The binder covers a mixed surface on a PUA domain-containing protein from Nanoarchaeota. Aromatic and aliphatic side chains from the target's helices, strands and loops form a nonpolar patch, with lysines, glutamates and asparagines around it. The binder is a helical miniprotein of 81 residues.

Target sequence: MKSLDKKSRKNLIEILKNNYKIECEKLKNENIFLDEENNIYIYNNIPIAFIKDNKIYPTIFLINECETNMNYIKVNIGAKEKILNGADVFRPGIIEFSDFKKDEIILIISEDDKLLAIGRALYDSNDAIKMEKGKIIENIHYYGDKITKYYLNKIKN

Starting binder sequence: MSEEERRRQREYAAQLKALVDAEEVNVEGELSVAEEAYSVAKNPALKILVYLFYMHAQGPPNEKTEDNLEDVVEIIEAYLR

The two are predicted to dock like this:
Amino acid sequence: MKSLDKKSRKNLIEILKNNYKIECEKLKNENIFLDEENNIYIYNNIPIAFIKDNKIYPTIFLINECETNMNYIKVNIGAKEKILNGADVFRPGIIEFSDFKKDEIILIISEDDKLLAIGRALYDSNDAIKMEKGKIIENIHYYGDKITKYYLNKIKN
Amino acid sequence: MSEEERRRQREYAAQLKALVDAEEVNVEGELSVAEEAYSVAKNPALKILVYLFYMHAQGPPNEKTEDNLEDVVEIIEAYLR
């Protein structure tokens, strides 16, 4: 595990701000580590971002701790369990859309406003809302996944 | 973590433990206590643990869900010692 230099830390913070509209004052002037074996960025023993397919994504742990202006969908109760097991989100499970574009990374929120996961939009929201069936969001990262298990292992030790 | 937060969260953890150990599953109780504990938690690691409990409690009422809830509350209790 390697501490980020100032340039790398600034770059990460800038990506989070510009690509995901996440601003988190607590990350400024603090040590951020990269676990190069697992491709996970760590702040204060919490996974805050990860690398997948040469892209940096925020974790749901960071999102819950910082102000963000990310777009979202809301899902019904029937979809919640499946999403928390890694399933993609299909049209019948979606009860609300914000305004987003294809390939945008969005929040997947439960009917009771709890963050479940983040995912990649497969359609513009305006097109998706007109659909009656089919996969709408690709599940990228959810509570209970491998990143969650990574965190639990770090806390146990 | 402040001593006040640790003491307060130990009380929530005891409530969660009792709910998990009960013979009859009380999902509404588990969700309610976990949601309250999350809303007042300030320690980031603890907030993640409590939120994880909340998410598992919404799972299907089966052996896997019970095992997950037992594991998470044990970790919370250990973290608060």
């Amino acid at each position: 595990m390697k501490s980020l230099d100032k340039k790398s830390r600034k770059n990460l913070i800038e990506i989070l701000k510009n690509n995901y509209k996440i601003e988190c004052e607590k990350l400024k002037n603090e040590n951020i580590f990269l676990d190069e074996e697992n491709n996970i960025y760590i702040y204060n023993n919490i996974p805050i971002a990860f690398i997948k397919d040469n892209k940096i994504y925020p974790t749901i742990f960071l999102i819950n701790e910082c102000e963000t202006n990310m777009n979202y969908i809301k899902v019904n109760i029937g979809a919640k369990e499946k999403i928390l097991n890694g399933a993609d989100v299909f049209r019948p499970g979606i009860i609300e859309f914000s305004d987003f574009k294809k390939d945008e990374i969005i929040l997947i929120i439960s009917e009771d406003d709890k963050l479940l996961a983040i995912g990649r939009a497969l359609y513009d929201s305006n097109d998706a809302i007109k659909m009656e069936k089919g996969k709408i969001i690709e599940n990228i990262h959810y509570y209970g996944d491998k990143i969650t298990k990574y965190y639990l292992n770090k806390i146990k030790n | 973590m402040s001593e006040e937060e640790r003491r307060r969260q130990r009380e929530y953890a005891a409530q969660l433990k009792a709910l998990v150990d009960a013979e009859e599953v009380n999902v509404e109780g588990e969700l309610s206590v976990a949601e309250e504990a999350y809303s007042v938690a300030k320690n980031p690691a603890l907030k993640i643990l409590v939120y994880l409990f909340y998410m598992h409690a919404q799972g299907p009422p089966n052996e896997k869900t019970e095992d997950n809830l037992e594991d998470v509350v044990e970790i919370i209790e250990a973290y608060l010692r």

At the start, the binder's third helix supplies most of the contacts, through I48, Y51, L52, M55 and their neighbors. All structures and binding changes here come from computer prediction, and none is measured at the bench. Each step makes one or more swaps in the parent sequence, meaning the best binder so far, and is judged against it.

## Step 1: Y51W

Here Y51W lowers predicted binding. In the parent sequence, Y51 on helix 3 rests against the target's K114 and Y143 and hydrogen bonds to the backbone of its L115. Tryptophan is still aromatic, but it is bulkier and lacks the hydroxyl. The variant cannot be placed reliably on the target, so a poor fit of the larger ring is only an inference.

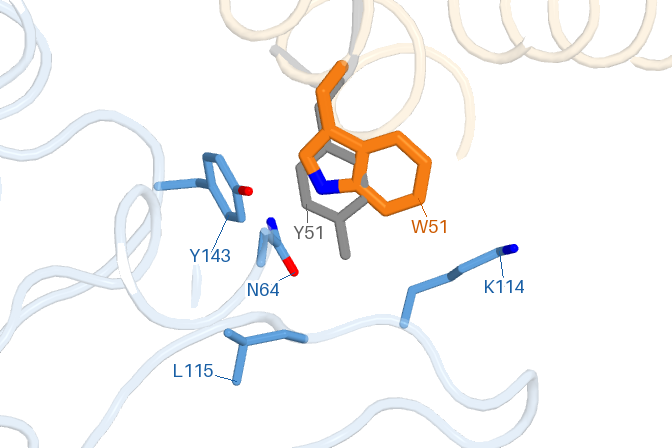
Y51W, with the old side chain in gray, the new one in orange, and target residues N64, K114, L115 and Y143 in blue. Here and below, any dashes link polar atoms that lie close in one sampled model; the description keeps to bonds found in a majority of the models.

## Step 2: I48L/P60E

For I48L/P60E, the predicted result is a loss of binding relative to the parent sequence. I48 on helix 3 sits against the target's I46, F61 and Y151, while the loop residue P60 touches target E81. A glutamate beside E81 could be repelled, but there is no dependable model of this complex, and the effects of the two swaps cannot be separated.

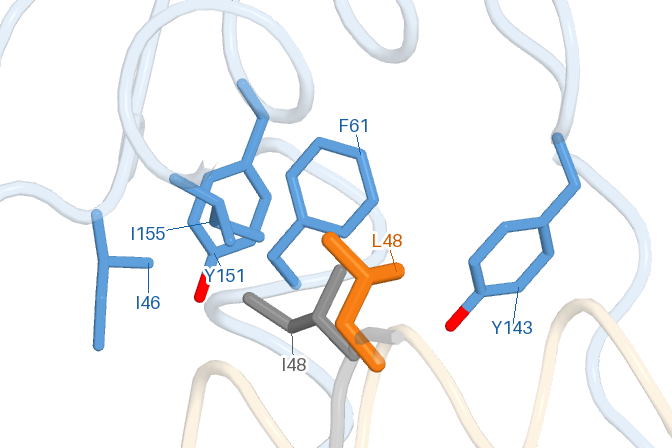
I48L among target residues I46, F61, Y143, Y151 and I155.

## Step 3: A45F/L52H

Modeling suggests that A45F/L52H loosens binding compared with the parent sequence. Both positions lie on helix 3, where A45 makes a backbone hydrogen bond to target Y151 and L52 meets target T148 and L152. One swap adds bulk and the other puts a polar ring into a largely nonpolar contact. Either could be costly, and the variant's placement is too uncertain to say which.

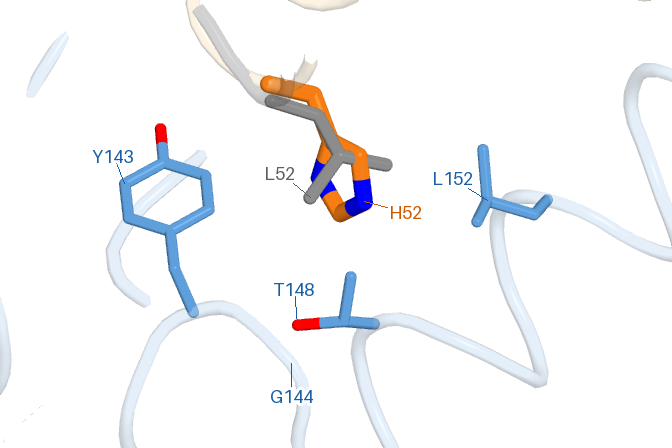
L52H with target residues Y143, G144, T148 and L152.

## Step 4: Y51H

What Y51H does to predicted binding is reduce it. Histidine is shorter than tyrosine and may fail to reach the backbone of target L115 or to cover target K114 and Y143 as well. No trustworthy arrangement of the complex emerges to confirm this.

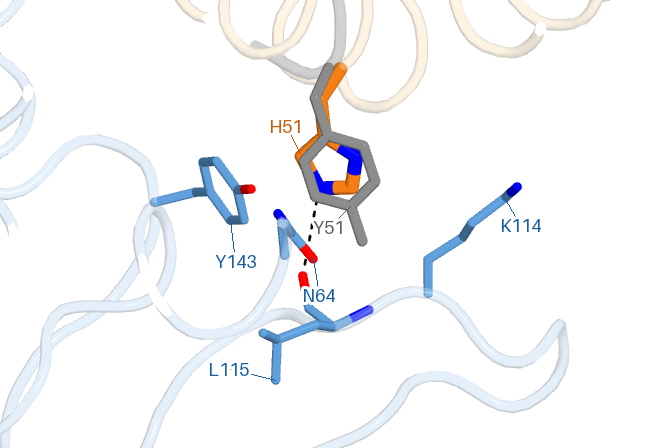
Y51H beside target residues N64, K114, L115 and Y143.

## Step 5: P60R

Here P60R lowers computed binding. Arginine looks like a natural partner for target E81, which the proline touches, yet the variant finds no well-defined position on the target. Proline restricts the backbone, so one possibility is that the shape of this binder loop matters more than a complementary charge.

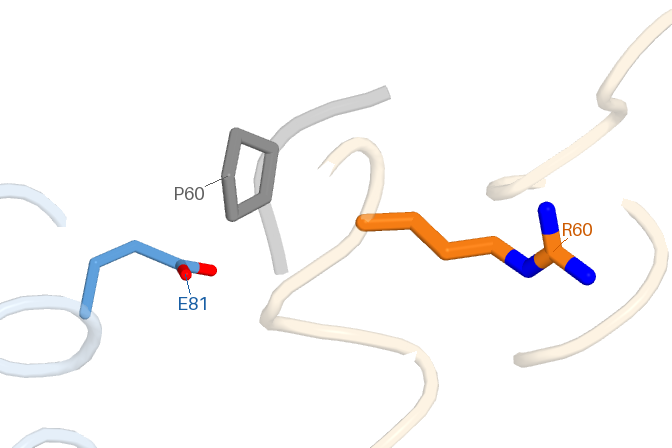
P60R next to target residue E81.

## Step 6: E35Y/K64Y

When E35Y/K64Y is examined, the prediction is a loss of binding relative to the parent sequence. E35 on helix 2 forms a salt bridge with target K114, and K64 on helix 4 only grazes target N85. The tyrosines remove both charges. Losing the salt bridge is a plausible cost, though the swaps come together and the new contacts are uncertain.

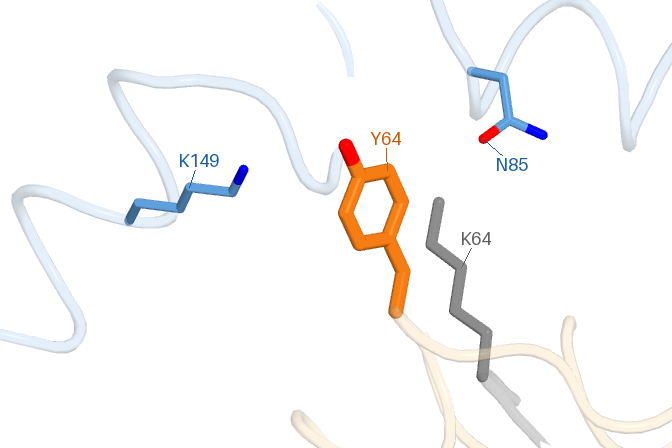
K64Y, laid onto the parent's pose, near target residues N85 and K149.

## Step 7: Y51K

The calculation suggests that Y51K loosens binding to the target. Lysine replaces the ring lying against target K114 and Y143 with a flexible, positively charged chain. This parent sequence may depend on the tyrosine's contacts, but without a reliable bound structure the cause stays open.

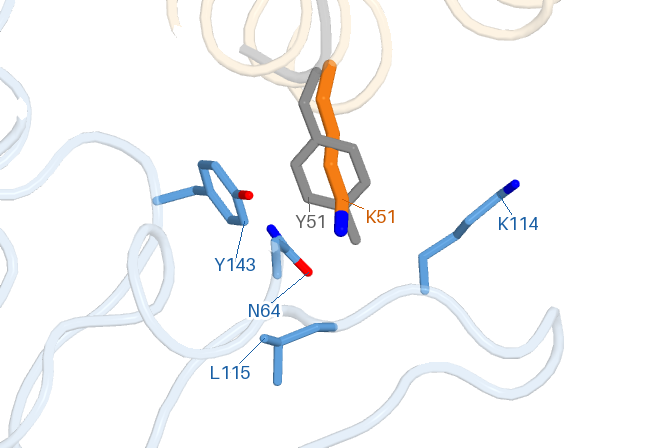
Y51K with target residues N64, K114, L115 and Y143.

## Step 8: E35W

The expected effect of E35W is to reduce binding. Tryptophan cannot reproduce the glutamate's salt bridge to target K114, and the model gives no firm picture of what it does instead. Together with step 6, this hints that an acid suits the position better than an aromatic ring.

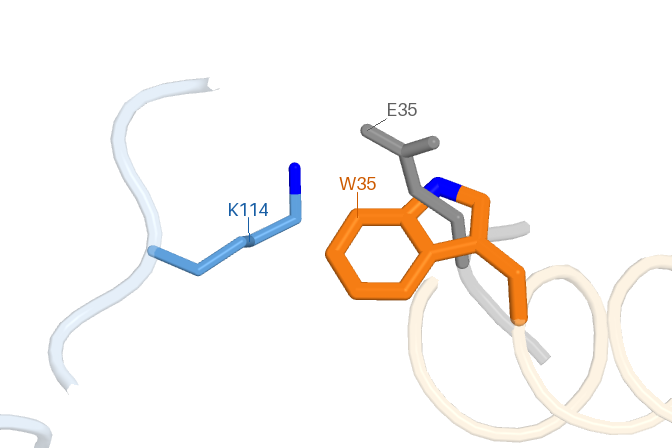
E35W beside target residue K114.

## Step 9: A45E/I48Q

Here A45E/I48Q lowers predicted binding. In the parent sequence, both residues contact target Y151, and I48 also reaches target I46 and F61. Polar groups pay a price for leaving water to sit against such nonpolar side chains. That may explain the loss, although the variant's own contacts are unresolved.

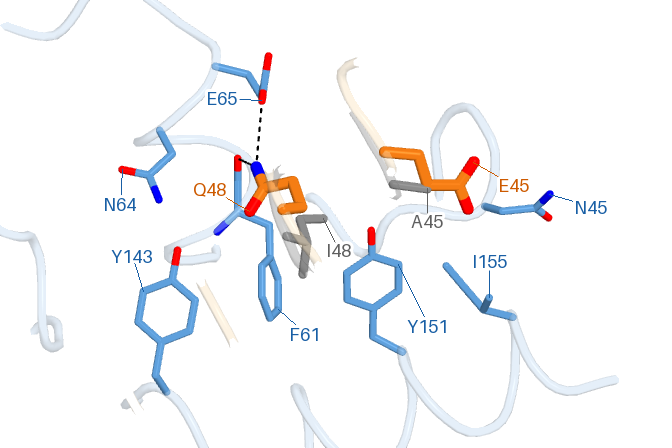
A45E/I48Q near target residues including F61, N64, E65 and Y151.

## Step 10: I75A

For I75A, the computed result is a large gain in binding over the parent sequence. I75 on helix 4 leans on target K156, whereas the smaller alanine touches both I155 and K156 of the target. Contacts also appear elsewhere: binder L49 meets target Y151, binder L52 meets target Y143, and binder K64 hydrogen bonds to target N85.

The likely explanation is that trimming a bulky side chain lets the helices settle more closely onto the target. A residue can make a contact and still be in the way. I75A is carried forward.

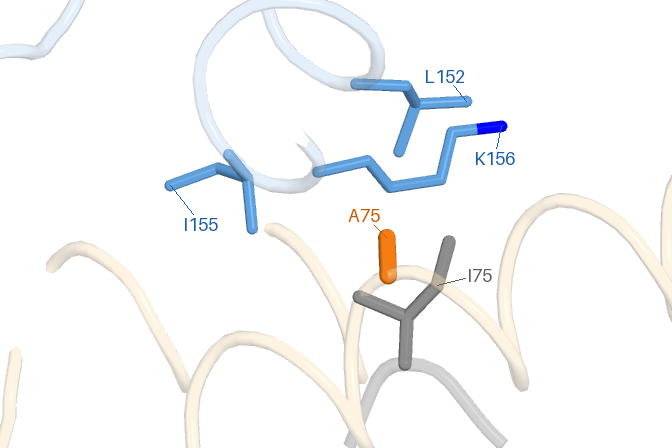
I75A facing target residues L152, I155 and K156.

## Step 11: I48N/P60V

The modeled complex suggests that I48N/P60V loosens binding compared with the new parent sequence. N48 keeps target F61 and Y151 and adds a hydrogen bond to target E65, but loses target I46. V60 still touches target E81 and adds a backbone hydrogen bond to it. The new bonds may fail to repay the lost nonpolar contact or loop rigidity, and neither swap is kept.

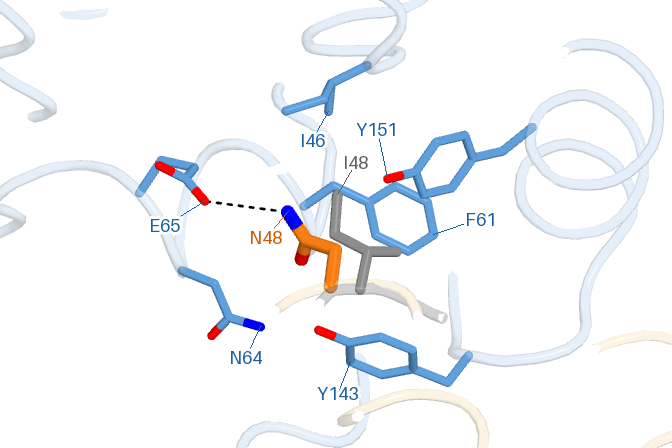
I48N among target residues including I46, F61, E65 and Y151.

## Step 12: L52I

What L52I does to predicted binding is improve it greatly. Leucine at this helix 3 position contacts target Y143, T148 and L152. Isoleucine keeps the first two and exchanges L152 for the target's F61 and Y151, while binder A75 picks up the contact with L152.

The two side chains have the same size, but isoleucine branches closer to the backbone. That shape appears to fit the target's aromatic cluster better. L52I joins I75A in the parent sequence.

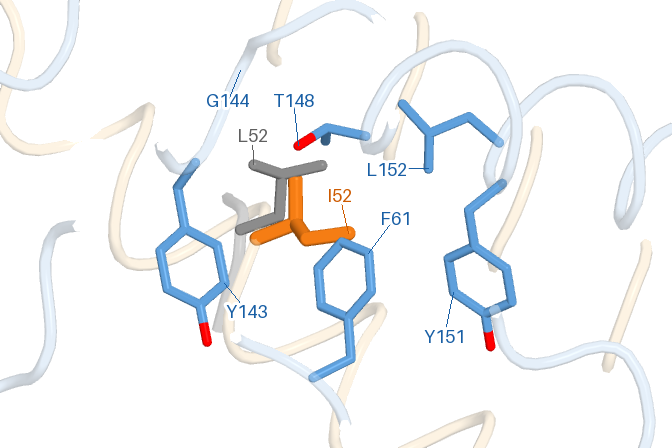
L52I with target residues F61, Y143, G144, T148, Y151 and L152.

## Step 13: I48Q/L49I

Here I48Q/L49I sharply lowers predicted binding. Q48 stays against target F61 and hydrogen bonds to its backbone and to target E65, but gives up target I46 and Y151. I49 retains target I155 and also loses Y151.

Elsewhere, binder A45 parts from target I46, while binder I52 and H56 gain contacts with target L152 and G144, respectively. Poorer coverage of the target's I46 and Y151 is a reasonable explanation, though neither swap can be blamed alone.

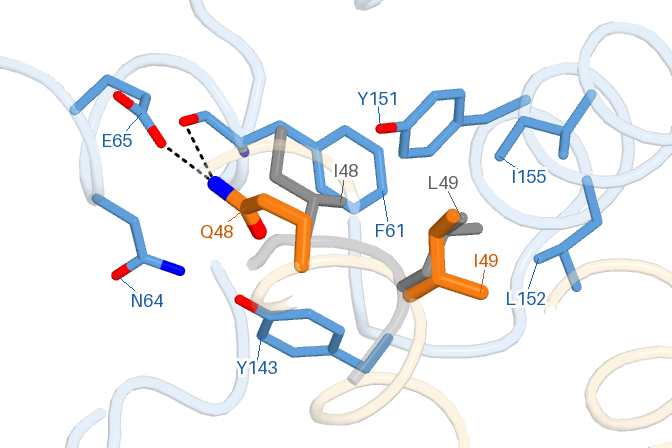
I48Q/L49I near target residues including F61, E65, Y151 and I155.

## Step 14: A45L

When A45L is examined, the result is a large predicted loss of binding relative to the parent sequence. Alanine, near the beginning of helix 3, touches target I46 and makes a backbone hydrogen bond to target Y151. Leucine preserves both and adds packing against Y151. The contacts do not explain the loss, and alanine stays.

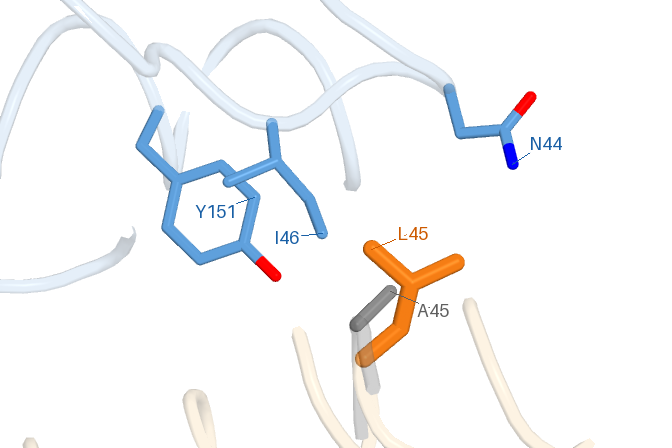
A45L beside target residues N44, I46 and Y151.

## Step 15: Y51K

The modeled complex suggests that Y51K, now made alongside L52I and I75A, leaves binding about unchanged. Lysine still lies against target Y143, although the hydrogen bond to the target's L115 backbone disappears and binder A45 loses target I46.

The same swap is harmful in step 7. Better packing elsewhere may now make the tyrosine dispensable, which shows why a result belongs to the sequence it is tested in. With nothing gained, Y51 remains.

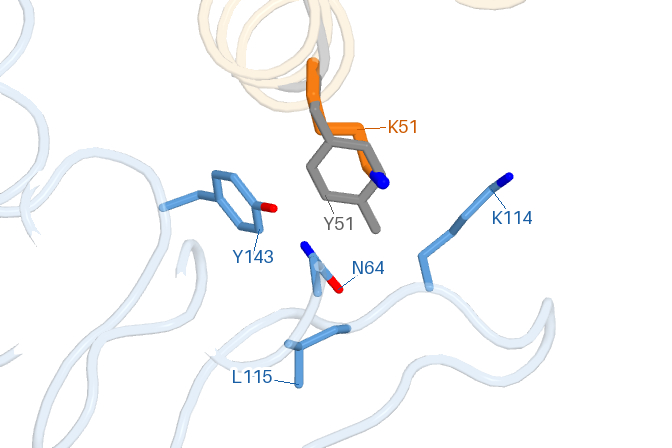
Y51K near target residues N64, K114, L115 and Y143.

## Step 16: I48R/H56I

The predicted effect of I48R/H56I is to improve binding. R48 lets go of target F61 but keeps target I46 and Y151, adding a hydrogen bond to Y151 and a salt bridge with target E65. Arginine's long stem can cover nonpolar surface while its tip reaches a charge. Farther along helix 3, H56 only brushes target G144, whereas I56 sits against both G144 and Y143.

Binder Y54 also gains target K114, and binder P60 and N62 engage target N85. Binder A45 loses its contacts with target I46 and Y151, and binder Y51 loses its bond to target L115. Both swaps are carried forward, and this step cannot divide the credit.

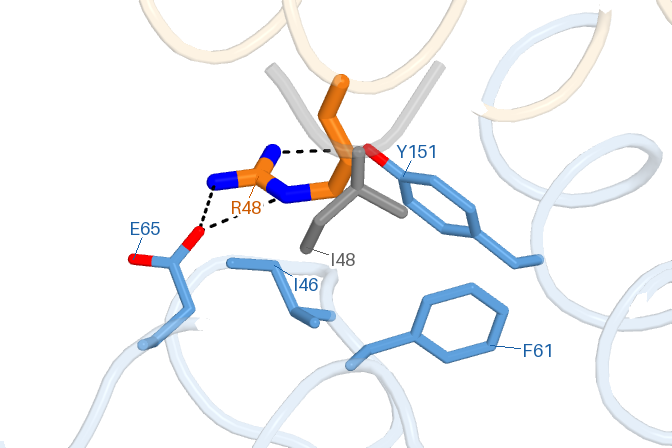
I48R with target residues I46, F61, E65 and Y151.

## Step 17: A75L

Here A75L lowers modeled binding. Leucine keeps alanine's contacts with target L152 and I155 and adds target K156, while binder M55 gains target L116. However, binder L49, I52 and Y54 lose target Y151, Y143 and K114, respectively. As step 10 also suggests, bulk at this point on helix 4 seems to disturb the seating of helix 3. Alanine is retained.

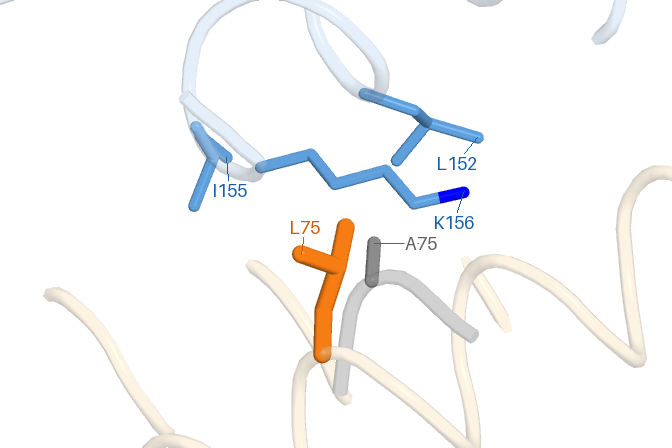
A75L facing target residues L152, I155 and K156.

## Step 18: R81E

For R81E, predicted binding is on a par with the parent sequence. This is the binder's C-terminal residue, and neither arginine nor glutamate makes a lasting contact with the target. That probably explains why even a charge reversal matters so little. The swap is not adopted.

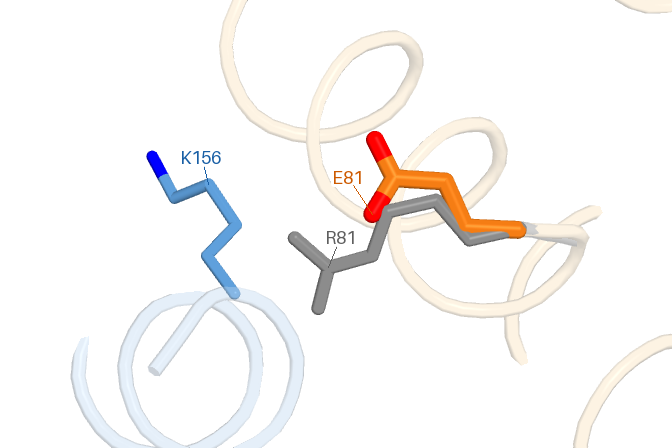
R81E with target residue K156.

## Step 19: R48L

The modeled complex suggests that R48L makes essentially no difference to binding. Leucine keeps target I46 and Y151 but forms neither the salt bridge to target E65 nor the hydrogen bond to Y151. Binder Y54 and N62 also lose target K114 and N85, respectively.

Arginine's polar bonds therefore look optional, and the packing shared by both residues may matter more. This points toward H56I as a contributor in step 16, although that swap is never tested alone. R48 stays.

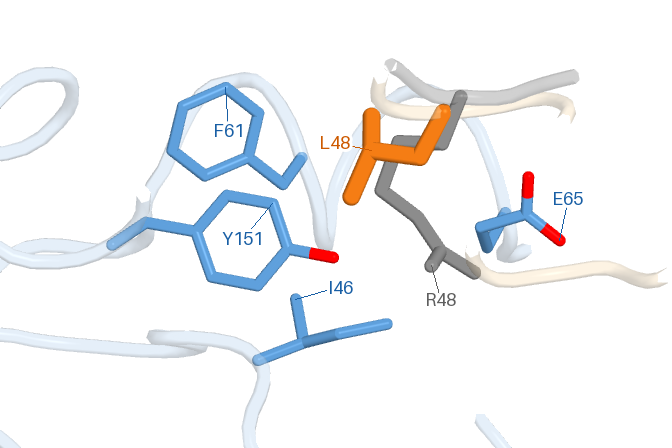
R48L among target residues I46, F61, E65 and Y151.

## The resulting design

The best design carries I48R/L52I/H56I/I75A and is predicted to bind far better than the starting sequence, with a confidently modeled interface.

Final binder sequence: MSEEERRRQREYAAQLKALVDAEEVNVEGELSVAEEAYSVAKNPALKRLVYIFYMIAQGPPNEKTEDNLEDVVEAIEAYLR

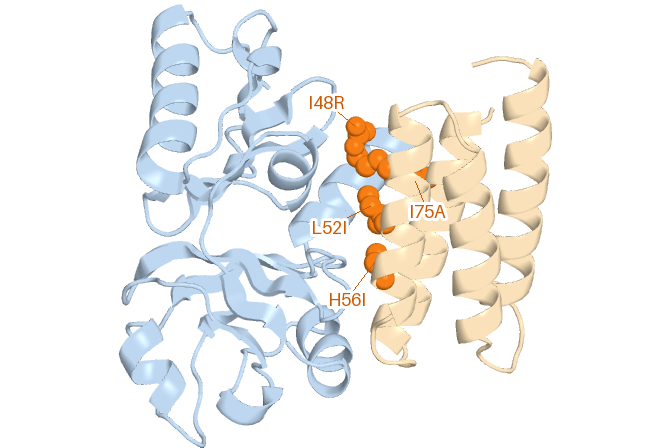
The whole final complex, with the target in pale blue, the binder in pale orange, and side chains that differ from the start as orange spheres.

## What this target wants from a binder

The predictions favor close nonpolar packing of helix 3 against the target's I46, F61, Y143 and Y151, with helix 4 lying along its L152 and I155. The clearest preferences, each isolated by a single swap, are isoleucine over leucine at binder position 52 and a small alanine at 75. Position 48 does well with arginine or leucine, both of which cover target I46 and Y151. Isoleucine at 56 is favored in their company.

Polar contacts surround this core in the final model. Binder Q58 bonds to target K80, binder N62 and K64 to target N85, and binder N68 to the backbone of target G144. Binder D71 and E74 pair with target K156. The individual value of these contacts is untested.

The predictions disfavor bulky residues at binder positions 45 and 75, aromatic replacements for E35, and the tested replacements for P60. Variants with asparagine or glutamine at 48 also fare poorly, though always alongside another swap. Tyrosine remains the safest choice at 51, with lysine tolerated only in the better-packed background. Overall, the models favor side chains that let both helices sit snugly on the nonpolar patch over those that add size or hydrogen bonds at the expense of that fit.